Substitutions in an antibody Fv against YbeY

The target was endoribonuclease YbeY from Alphaproteobacteria.

Target sequence: MSALPLIDIAVESTLWEKAPDVYGWAAAAIGEAVLKSHVKLKPGAEISLLLADDAAIRKLNAQWRGKDQPTNVLSFPAPGAVEARPALGDIAIAYETCVREAEAEHKSFRAHVTHLIAHGFLHLIGFDHEEEAQAVEMEALEREILAALGIHDPYAAFVTGIE

Starting Fv, with heavy chain (HC) and light chain (LC) each numbered sequentially: VH: EVQLVESGGGLVQPGGSLRLSCAASGFPFSYFAIHWVRQAPGKGLEWVSAISAKEGTPYYADSVKGRFTISRDNSKNTLYLQMNSLRAEDTAVYYCARNPSLLPSLGDNEAVWGQGTLVTVSS VL: DIQMTQSPSSLSASVGDRVTITCQASQDVSKFVNWYQQKPGKAPKLLIYDASKLYTGVPSRFSGSGSGTDFTFTISSLQPEDIATYYCQQDFTMPLTFGQGTKVEIK

The predicted pose of the binder on its target:
């Protein structure tokens, strides 16, 4: 039986006041990702979701990956085996980049943010897309998660640049 | 207790080399960017170099590019600064430092500085 | 590089006075400015981070404000132990840069 993680929201940017339902989107994305991935988690495991802006995420990206530029989402897995961690790690998501990407791809902000949170969670539990086979597996799982949430396939068209 | 401790300073002639070490304890070292900051006698603080988390991307001030190499060994919780082609203007106390983290899961939001190690470049 | 211009370079005030130091960034650094206190022969100590957040254990007479390019550091009531040099620093983008410092003395 899969345990559902606890989601701790940290609001770094007041821009997220424009999206008051984001906790619900995160809970849905992560909850469905647990179900579809069949991941086994320590009871009471926590995830920290940092609601950032381009400035804050640029600082994190430089510090974590050595890239001094904004990005849409970053994942910071905690050390240790996934099933044993009391904290799974952090997901940071940038408001302005998500707005621009949603507009450019003609999707709702909700659909885009929900997808990116699911994507970030899969990274916390060990999924990767550095190689083509890994990317195909991860994308297939993301499509299944989002379909269960009633969200259109993010990989049906020109979806690129997800970190 | 979160600590950073520098070592390896000393007197060296111009054109010489020196390797500084910074030993870290009390925090998950591999999750933080670590910085070198120096202060020449009677002068202000000057940022020198940094290395990003994990296996690390280096950053350098223009004044030291090509002469200094920063590295980290996460298995030993140690940061290094290899200083080559040293000049008189490199004379300073060298500090290693960690800035506060934005990440909530890291818990402590400490800025930590070592006590410094003196490098004197003189004939 | 982002230049941090700190003002004044020195000041002298009486115990109990309000002291204000300003720092101007040459480019937008969001709220990512730190304020440090340094006494002779010692490493700098963090007082304020993210422009306005008081570091753990720092007396409440110290405060900071600002965002973007203009930042202010204030000591609400100067004490004898506050004699030091104060530095602002942006930690938004590499290279991290410091202001020139403000030496604070008691009259």
């Amino acid at each position: 039986m899969s345990a559902l993680p606890l989601i701790d929201i940290a609001v770094e940017s007041t821009l997220w006041e424009k999206a008051p339902d984001v906790y619900g989107w995160a809970a849905a994305a992560i909850g469905e990702a647990v179900l579809k991935s069949h991941v086994k988690l320590k009871p009471g495991a926590e995830i920290s979701l940092l609601l950032a802006d381009d400035a804050a995420i640029r600082k994190l990206n430089a510090q974590w990956r050595g890239k001094d530029q904004p990005t849409n989402v970053l994942s910071f897995p905690a050390p240790g085996a996934v099933e044993a961690r009391p904290a799974l790690g952090d997901i940071a998501i940038a408001y302005e980049t998500c707005v621009r990407e949603a507009e450019a791809e003609h999707k709702s902000f909700r659909a885009h943010v929900t997808h990116l949170i699911a994507h970030g969670f899969l990274h916390l539990i060990g999924f990767d897309h550095e190689e083509e086979a890994q990317a195909v597996e991860m994308e297939a799982l993301e499509r299944e998660i989002l379909a269960a949430l009633g969200i259109h396939d993010p990989y049906a068209a020109f979806v690129t640049g997800i970190e | 207790e979160v600590q950073l401790v520098e070592s390896g300073g000393g007197l060296v002639q111009p054109g010489g080399s020196l390797r500084l070490s910074c030993a870290a304890s009390g925090f998950p070292f591999s999750y933080f960017a670590i910085h070198w900051v120096r202060q020449a006698p009677g002068k202000g603080l000057e940022w020198v170099s940094a290395i990003s988390a994990k296996e690390g991307t280096p950053y350098y001030a223009d004044s030291v590019k090509g002469r200094f190499t920063i590295s980290r060994d996460n298995s030993k919780n140690t940061l290094y600064l290899q200083m080559n082609s040293l000049r008189a203007e490199d004379t300073a106390v060298y500090y290693c430092a960690r800035n506060p983290s934005l990440l909530p899961s890291l818990g402590d939001n400490e800025a930590v500085w070592g006590q410094g190690t003196l490098v004197t470049v003189s004939s | 590089d982002i230049q941090m211009t700190q003002s004044p370079s020195s000041l002298s005030a009486s115990v109990g006075d309000r002291v204000t130091i300003t720092c101007q960034a040459s480019q937008d650094v969001s709220k990512f400015v730190n304020w440090y206190q340094q006494k002779p022969g010692k490493a700098p100590k963090l007082l304020i981070y993210d422009a306005s957040k008081l570091y753990t254990g720092v007396p409440s007479r110290f405060s900071g404000s600002g965002s973007g390019t203009d930042f202010t550091f204030t000591i609400s009531s100067l004490q004898p132990e506050d004699i030091a040099t104060y530095y602002c620093q942006q930690d938004f983008t590499m290279p991290l840069t410091f202001g020139q410092g403000t030496k604070v003395e008691i009259k």

Every structure and binding effect described here was computed, and none was measured.

We begin in CDR-L1. In the LC S30I variant, recognition of the target was predicted to be far poorer than in the starting design. The serine had only grazed A55, on a target helix. With isoleucine, no reliable placement of the antibody emerged, so we had no new contacts to inspect. A branched, greasy side chain may have been a poor fit at this edge, and the starting design stayed.

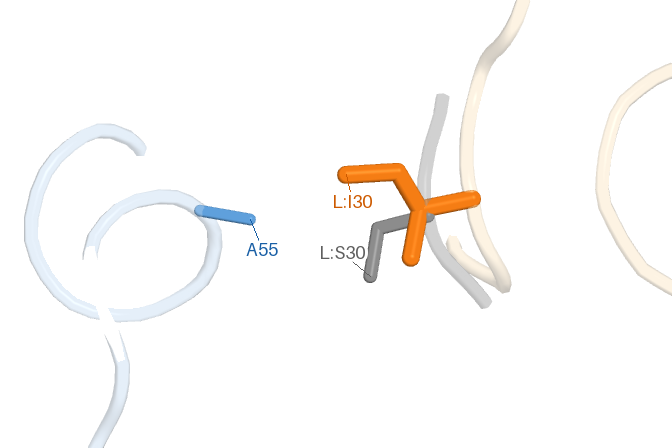
LC S30I beside target A55, with the old side chain in gray, the new one in orange and target residues in blue. Throughout, dashed lines are the polar contacts of just the one model drawn; some don't hold up in repeat predictions, and the text doesn't count them.

The second trial, LC S30Y, was expected to give the target a looser partner. Tyrosine did lie against target A55, but elsewhere HC L102 lost its contact with the neighboring A56. Taken with isoleucine, this suggested that extra bulk here disturbed the fit against the helix. Serine was kept.

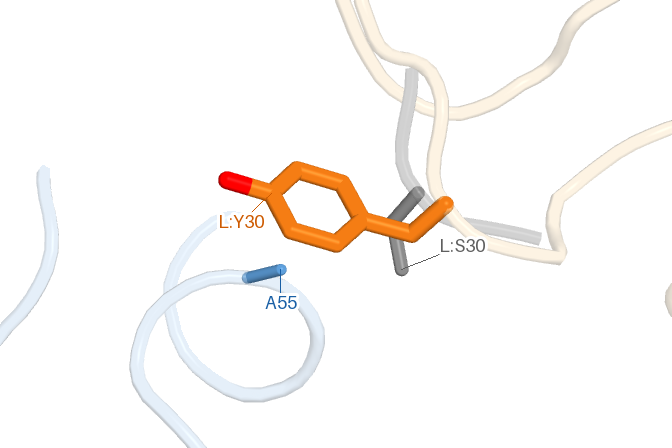
LC S30Y shown with target A55.

After LC D91Y, the computed affinity was far lower. This CDR-L3 aspartate had formed a salt bridge with K59 on the same target helix, and the tyrosine variant could not be placed on the target with any certainty. Tyrosine both removes the negative charge and adds a large ring, and either could have done the damage. Aspartate stayed.

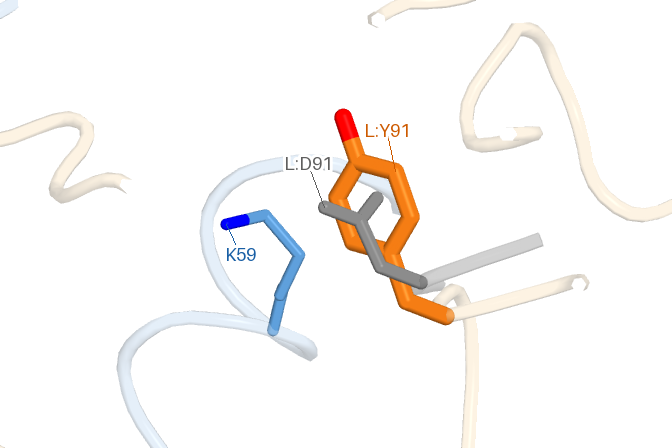
LC D91Y shown with target K59.

Now to CDR-H2. In the HC T57V variant, modelled recognition was better. Threonine had rested against G66, in the target loop just beyond the helix, and valine did the same. The two side chains have nearly the same shape, with a methyl replacing a hydroxyl, so a nonpolar surface may have sat a little more comfortably against glycine. The contacts themselves showed no reason for the gain. This became the best design so far.

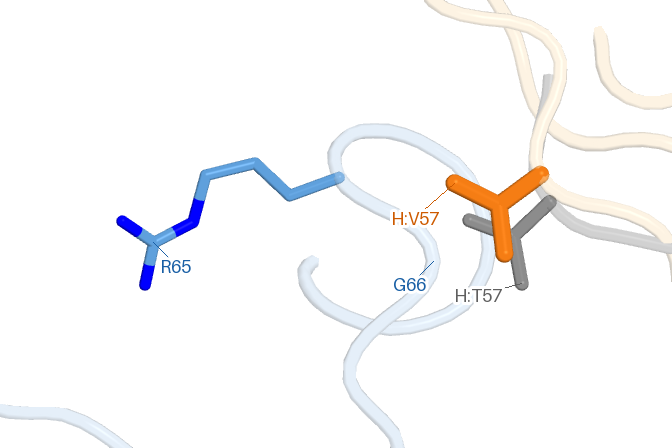
HC T57V shown with target R65 and G66.

With HC S101T engineered into that design, the target was predicted to find an essentially unchanged partner. Neither serine nor threonine at this CDR-H3 position made a lasting contact with the target, so the added methyl apparently had little to act on. It was not carried forward from this trial.

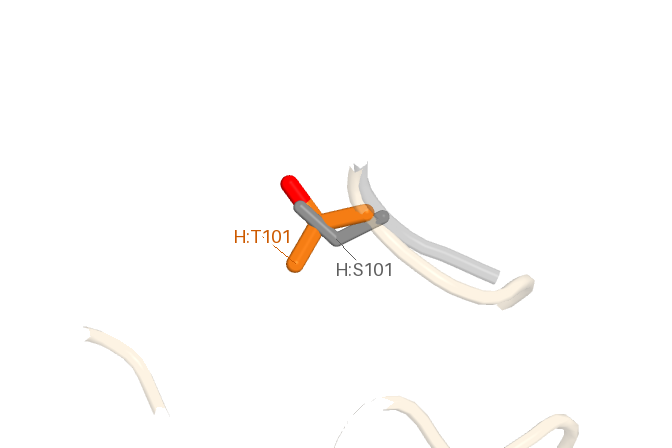
HC S101T, with no target residue near enough to draw.

After HC S52Y, the predicted affinity was far lower. The CDR-H2 serine had lightly brushed the whole target stretch from A62 to G66, where the helix ends. With tyrosine, no dependable bound arrangement was found. A small residue so close to that much of the target probably had no room to grow into a ring. We kept serine.

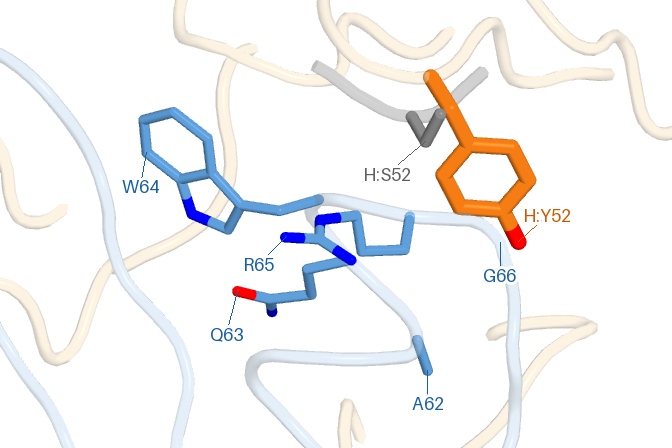
HC S52Y shown with target A62, Q63, W64, R65 and G66.

In the LC V33L variant, computed recognition was intact, at about the level of the best design so far. This CDR-L1 position had no persistent contact with the target as either valine or leucine, consistent with a mild exchange of nonpolar side chains away from the binding surface. Valine remained for now.

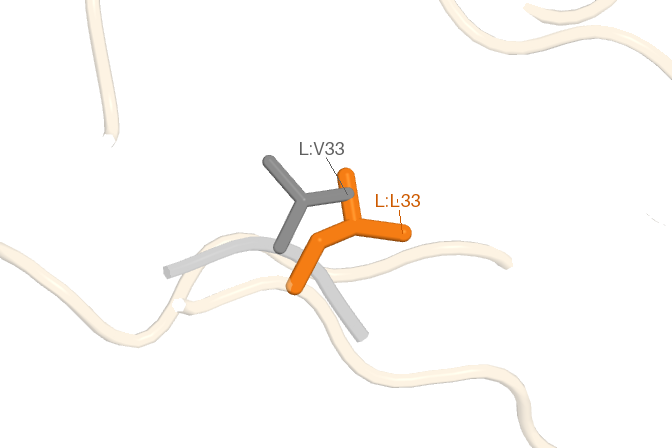
LC V33L, with no target residue near enough to draw.

HC Y31K, in CDR-H1, was expected to leave the target with much the same partner. Tyrosine had lain against target W64 and P79 and hydrogen-bonded to the backbone of P77. Lysine gave up P79 but kept the other interactions. Its long carbon chain and polar tip could evidently cover much of what tyrosine did. With nothing gained, tyrosine stayed.

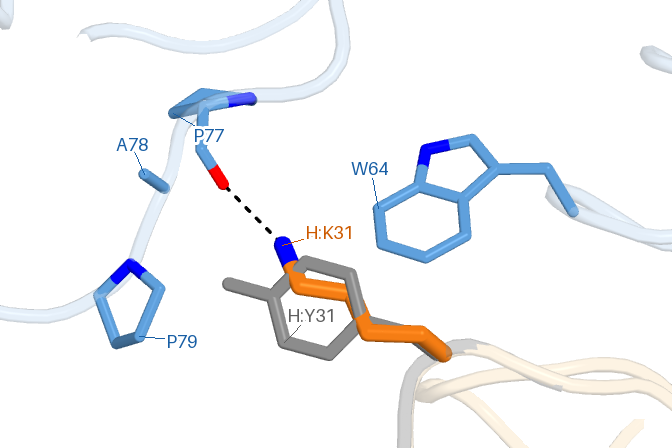
HC Y31K shown with target W64, P77, A78 and P79.

After HC L103Y, the modelled affinity was lower. This CDR-H3 leucine had nestled against target L60 on the helix and F76 and D90 on the strands. Tyrosine reached the same residues, and elsewhere LC K53 gained a salt bridge with target E12 and LC T93 a hydrogen bond to target R58. So the contacts did not explain the loss, although this largely nonpolar site may suit leucine better than a rigid ring with a hydroxyl. Leucine was retained.

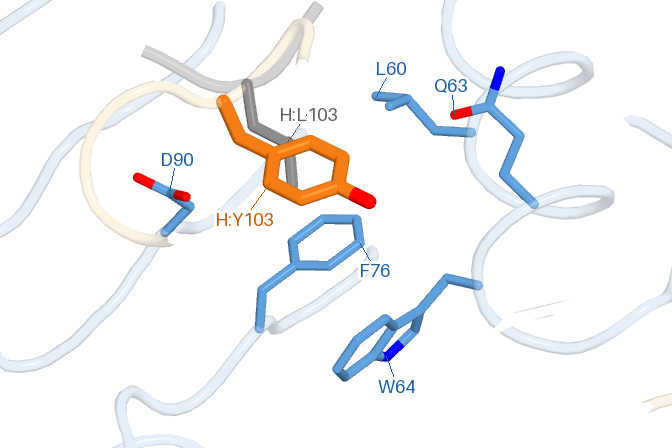
HC L103Y shown with target L60, Q63, W64, F76 and D90.

The next trial combined HC S101T, HC P104K and LC V33L, and in this variant recognition was predicted to be better. In CDR-H3, HC P104 had leaned on target strand residues S48 and L50. Lysine kept S48, let go of L50 and hydrogen-bonded through its backbone to target D90. HC T101 just reached target L60, while LC L33 remained out of steady contact. Elsewhere, HC S105 gained a hydrogen bond to the backbone of target G89, and HC Y31 lost its bond to target P77.

Replacing proline frees a backbone NH and relaxes the loop, which could have helped it meet the strand. The other substitutions had each been neutral alone, but P104K was never tested by itself, so the credit belonged to the combination. All three entered the best design so far.

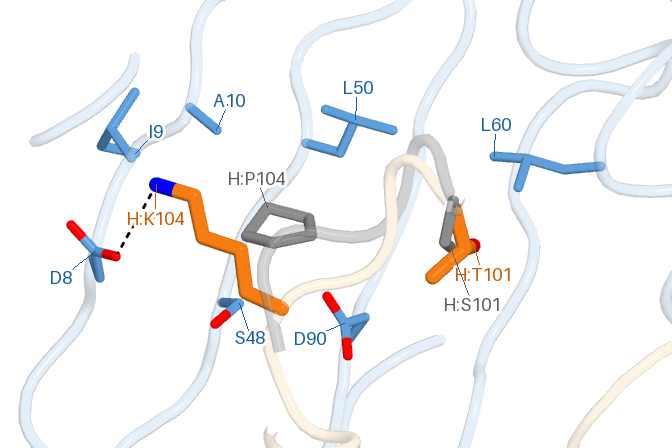
HC P104K and HC S101T shown with target D8, I9, A10, S48, L50, L60 and D90.

With LC P95K added, the target was expected to find a tighter partner. Neither proline nor lysine at this CDR-L3 position held on to the target. Next door, however, LC M94 settled against target A62 and Q63. Meanwhile HC Y59 lost its hydrogen bond to the A62 backbone and its packing against G66, and LC T93 lost its hydrogen bond to target D68. The benefit was presumably indirect, perhaps a shift in the loop that brought methionine to the helix. This became the best design so far.

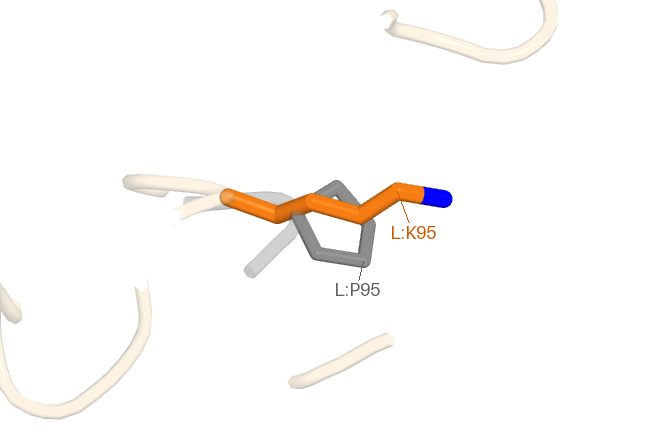
LC P95K, with no target residue near enough to draw.

After HC Y31V, the computed affinity was about the same. Valine kept target W64 but no longer reached P79. In CDR-H3, HC L106 picked up target W64 and F76, and HC S105 traded a hydrogen bond to target D90 for one to S48. Like lysine before it, valine suggested that touching W64 did not require a ring. Tyrosine stayed.

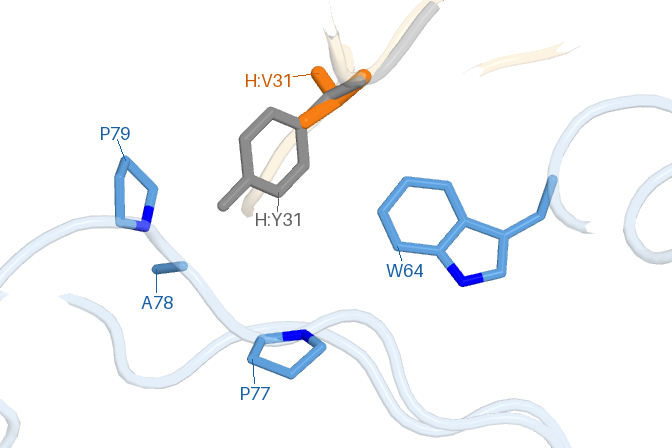
HC Y31V shown with target W64, P77, A78 and P79.

In the HC S52G variant, predicted recognition was intact. Serine had skimmed target A62, Q63, R65 and G66, whereas glycine skimmed only Q63. HC Y59 and HC S105 also lost their hydrogen bonds to the target backbone at G66 and G89, respectively, without evident cost. Set beside the tyrosine result, this suggested that smallness mattered more here than the hydroxyl. Serine was kept.

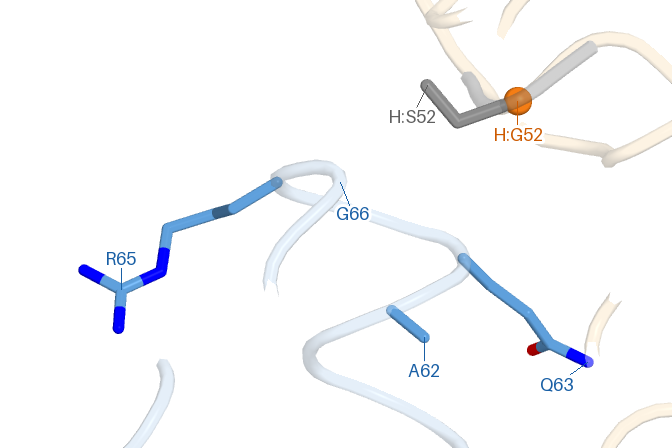
HC S52G shown with target A62, Q63, R65 and G66.

Engineering in HC V57T, a return to the original residue, was expected to leave the target with a nearly unchanged partner. Valine had pressed against target G66, while threonine only brushed R65 and G66. Elsewhere, HC P28 met target P79, and LC K53 formed a salt bridge with target E12. Those contacts may have compensated, or valine's earlier advantage may have depended on the surrounding sequence. Valine stayed.

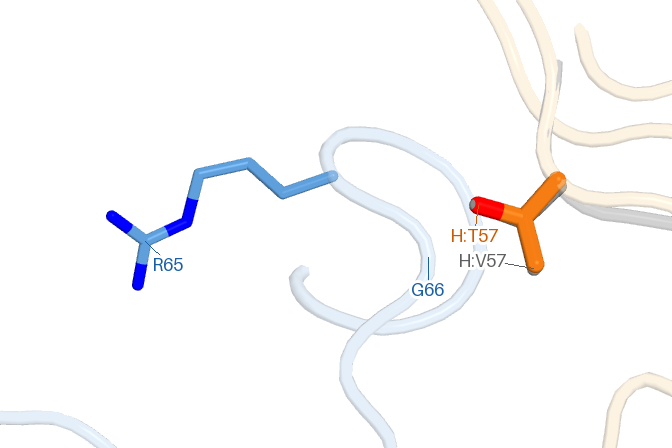
HC V57T shown with target R65 and G66.

The best design overall therefore carried HC T57V, S101T and P104K with LC V33L and P95K. It was predicted to bind far better than the start, with a confidently modelled interface.

Final design: VH: EVQLVESGGGLVQPGGSLRLSCAASGFPFSYFAIHWVRQAPGKGLEWVSAISAKEGVPYYADSVKGRFTISRDNSKNTLYLQMNSLRAEDTAVYYCARNPTLLKSLGDNEAVWGQGTLVTVSS VL: DIQMTQSPSSLSASVGDRVTITCQASQDVSKFLNWYQQKPGKAPKLLIYDASKLYTGVPSRFSGSGSGTDFTFTISSLQPEDIATYYCQQDFTMKLTFGQGTKVEIK

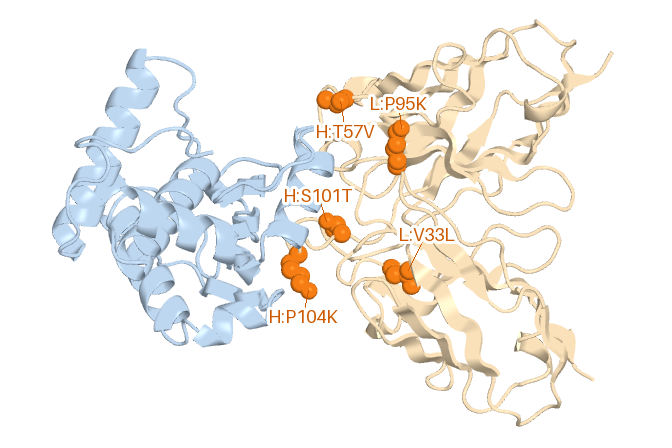
The whole final complex, with the target in pale blue, the binder in pale orange and side chains that differ from the start as orange spheres.

So what did this target want? Along its helix from A55 to R65, the predictions favored an aspartate at LC 91 opposite K59, within a cover of nonpolar side chains. LC F32 and F92 covered the A55 end, HC L102 and L103 met L60, LC M94 met A62 and Q63, and HC Y31, A53 and K54 gathered around W64. Of these covering residues, only HC 103 and HC 31 were varied: the former preferred leucine to tyrosine, and the latter accepted tyrosine, lysine or valine.

On the target strands, the favored design offered hydrogen bonds from the HC K104 backbone to D90 and from HC S105 to G89 and D90. At the edges, LC K31 paired with target E12, and HC V57 lay against G66, although its lead over threonine did not hold in every setting. The predictions also favored lysine over proline at LC 95, and at HC 104 as part of a combination. They favored keeping LC 30 and HC 52 small, and argued against isoleucine or tyrosine at LC 30 and against tyrosine at HC 52, HC 103 or LC 91.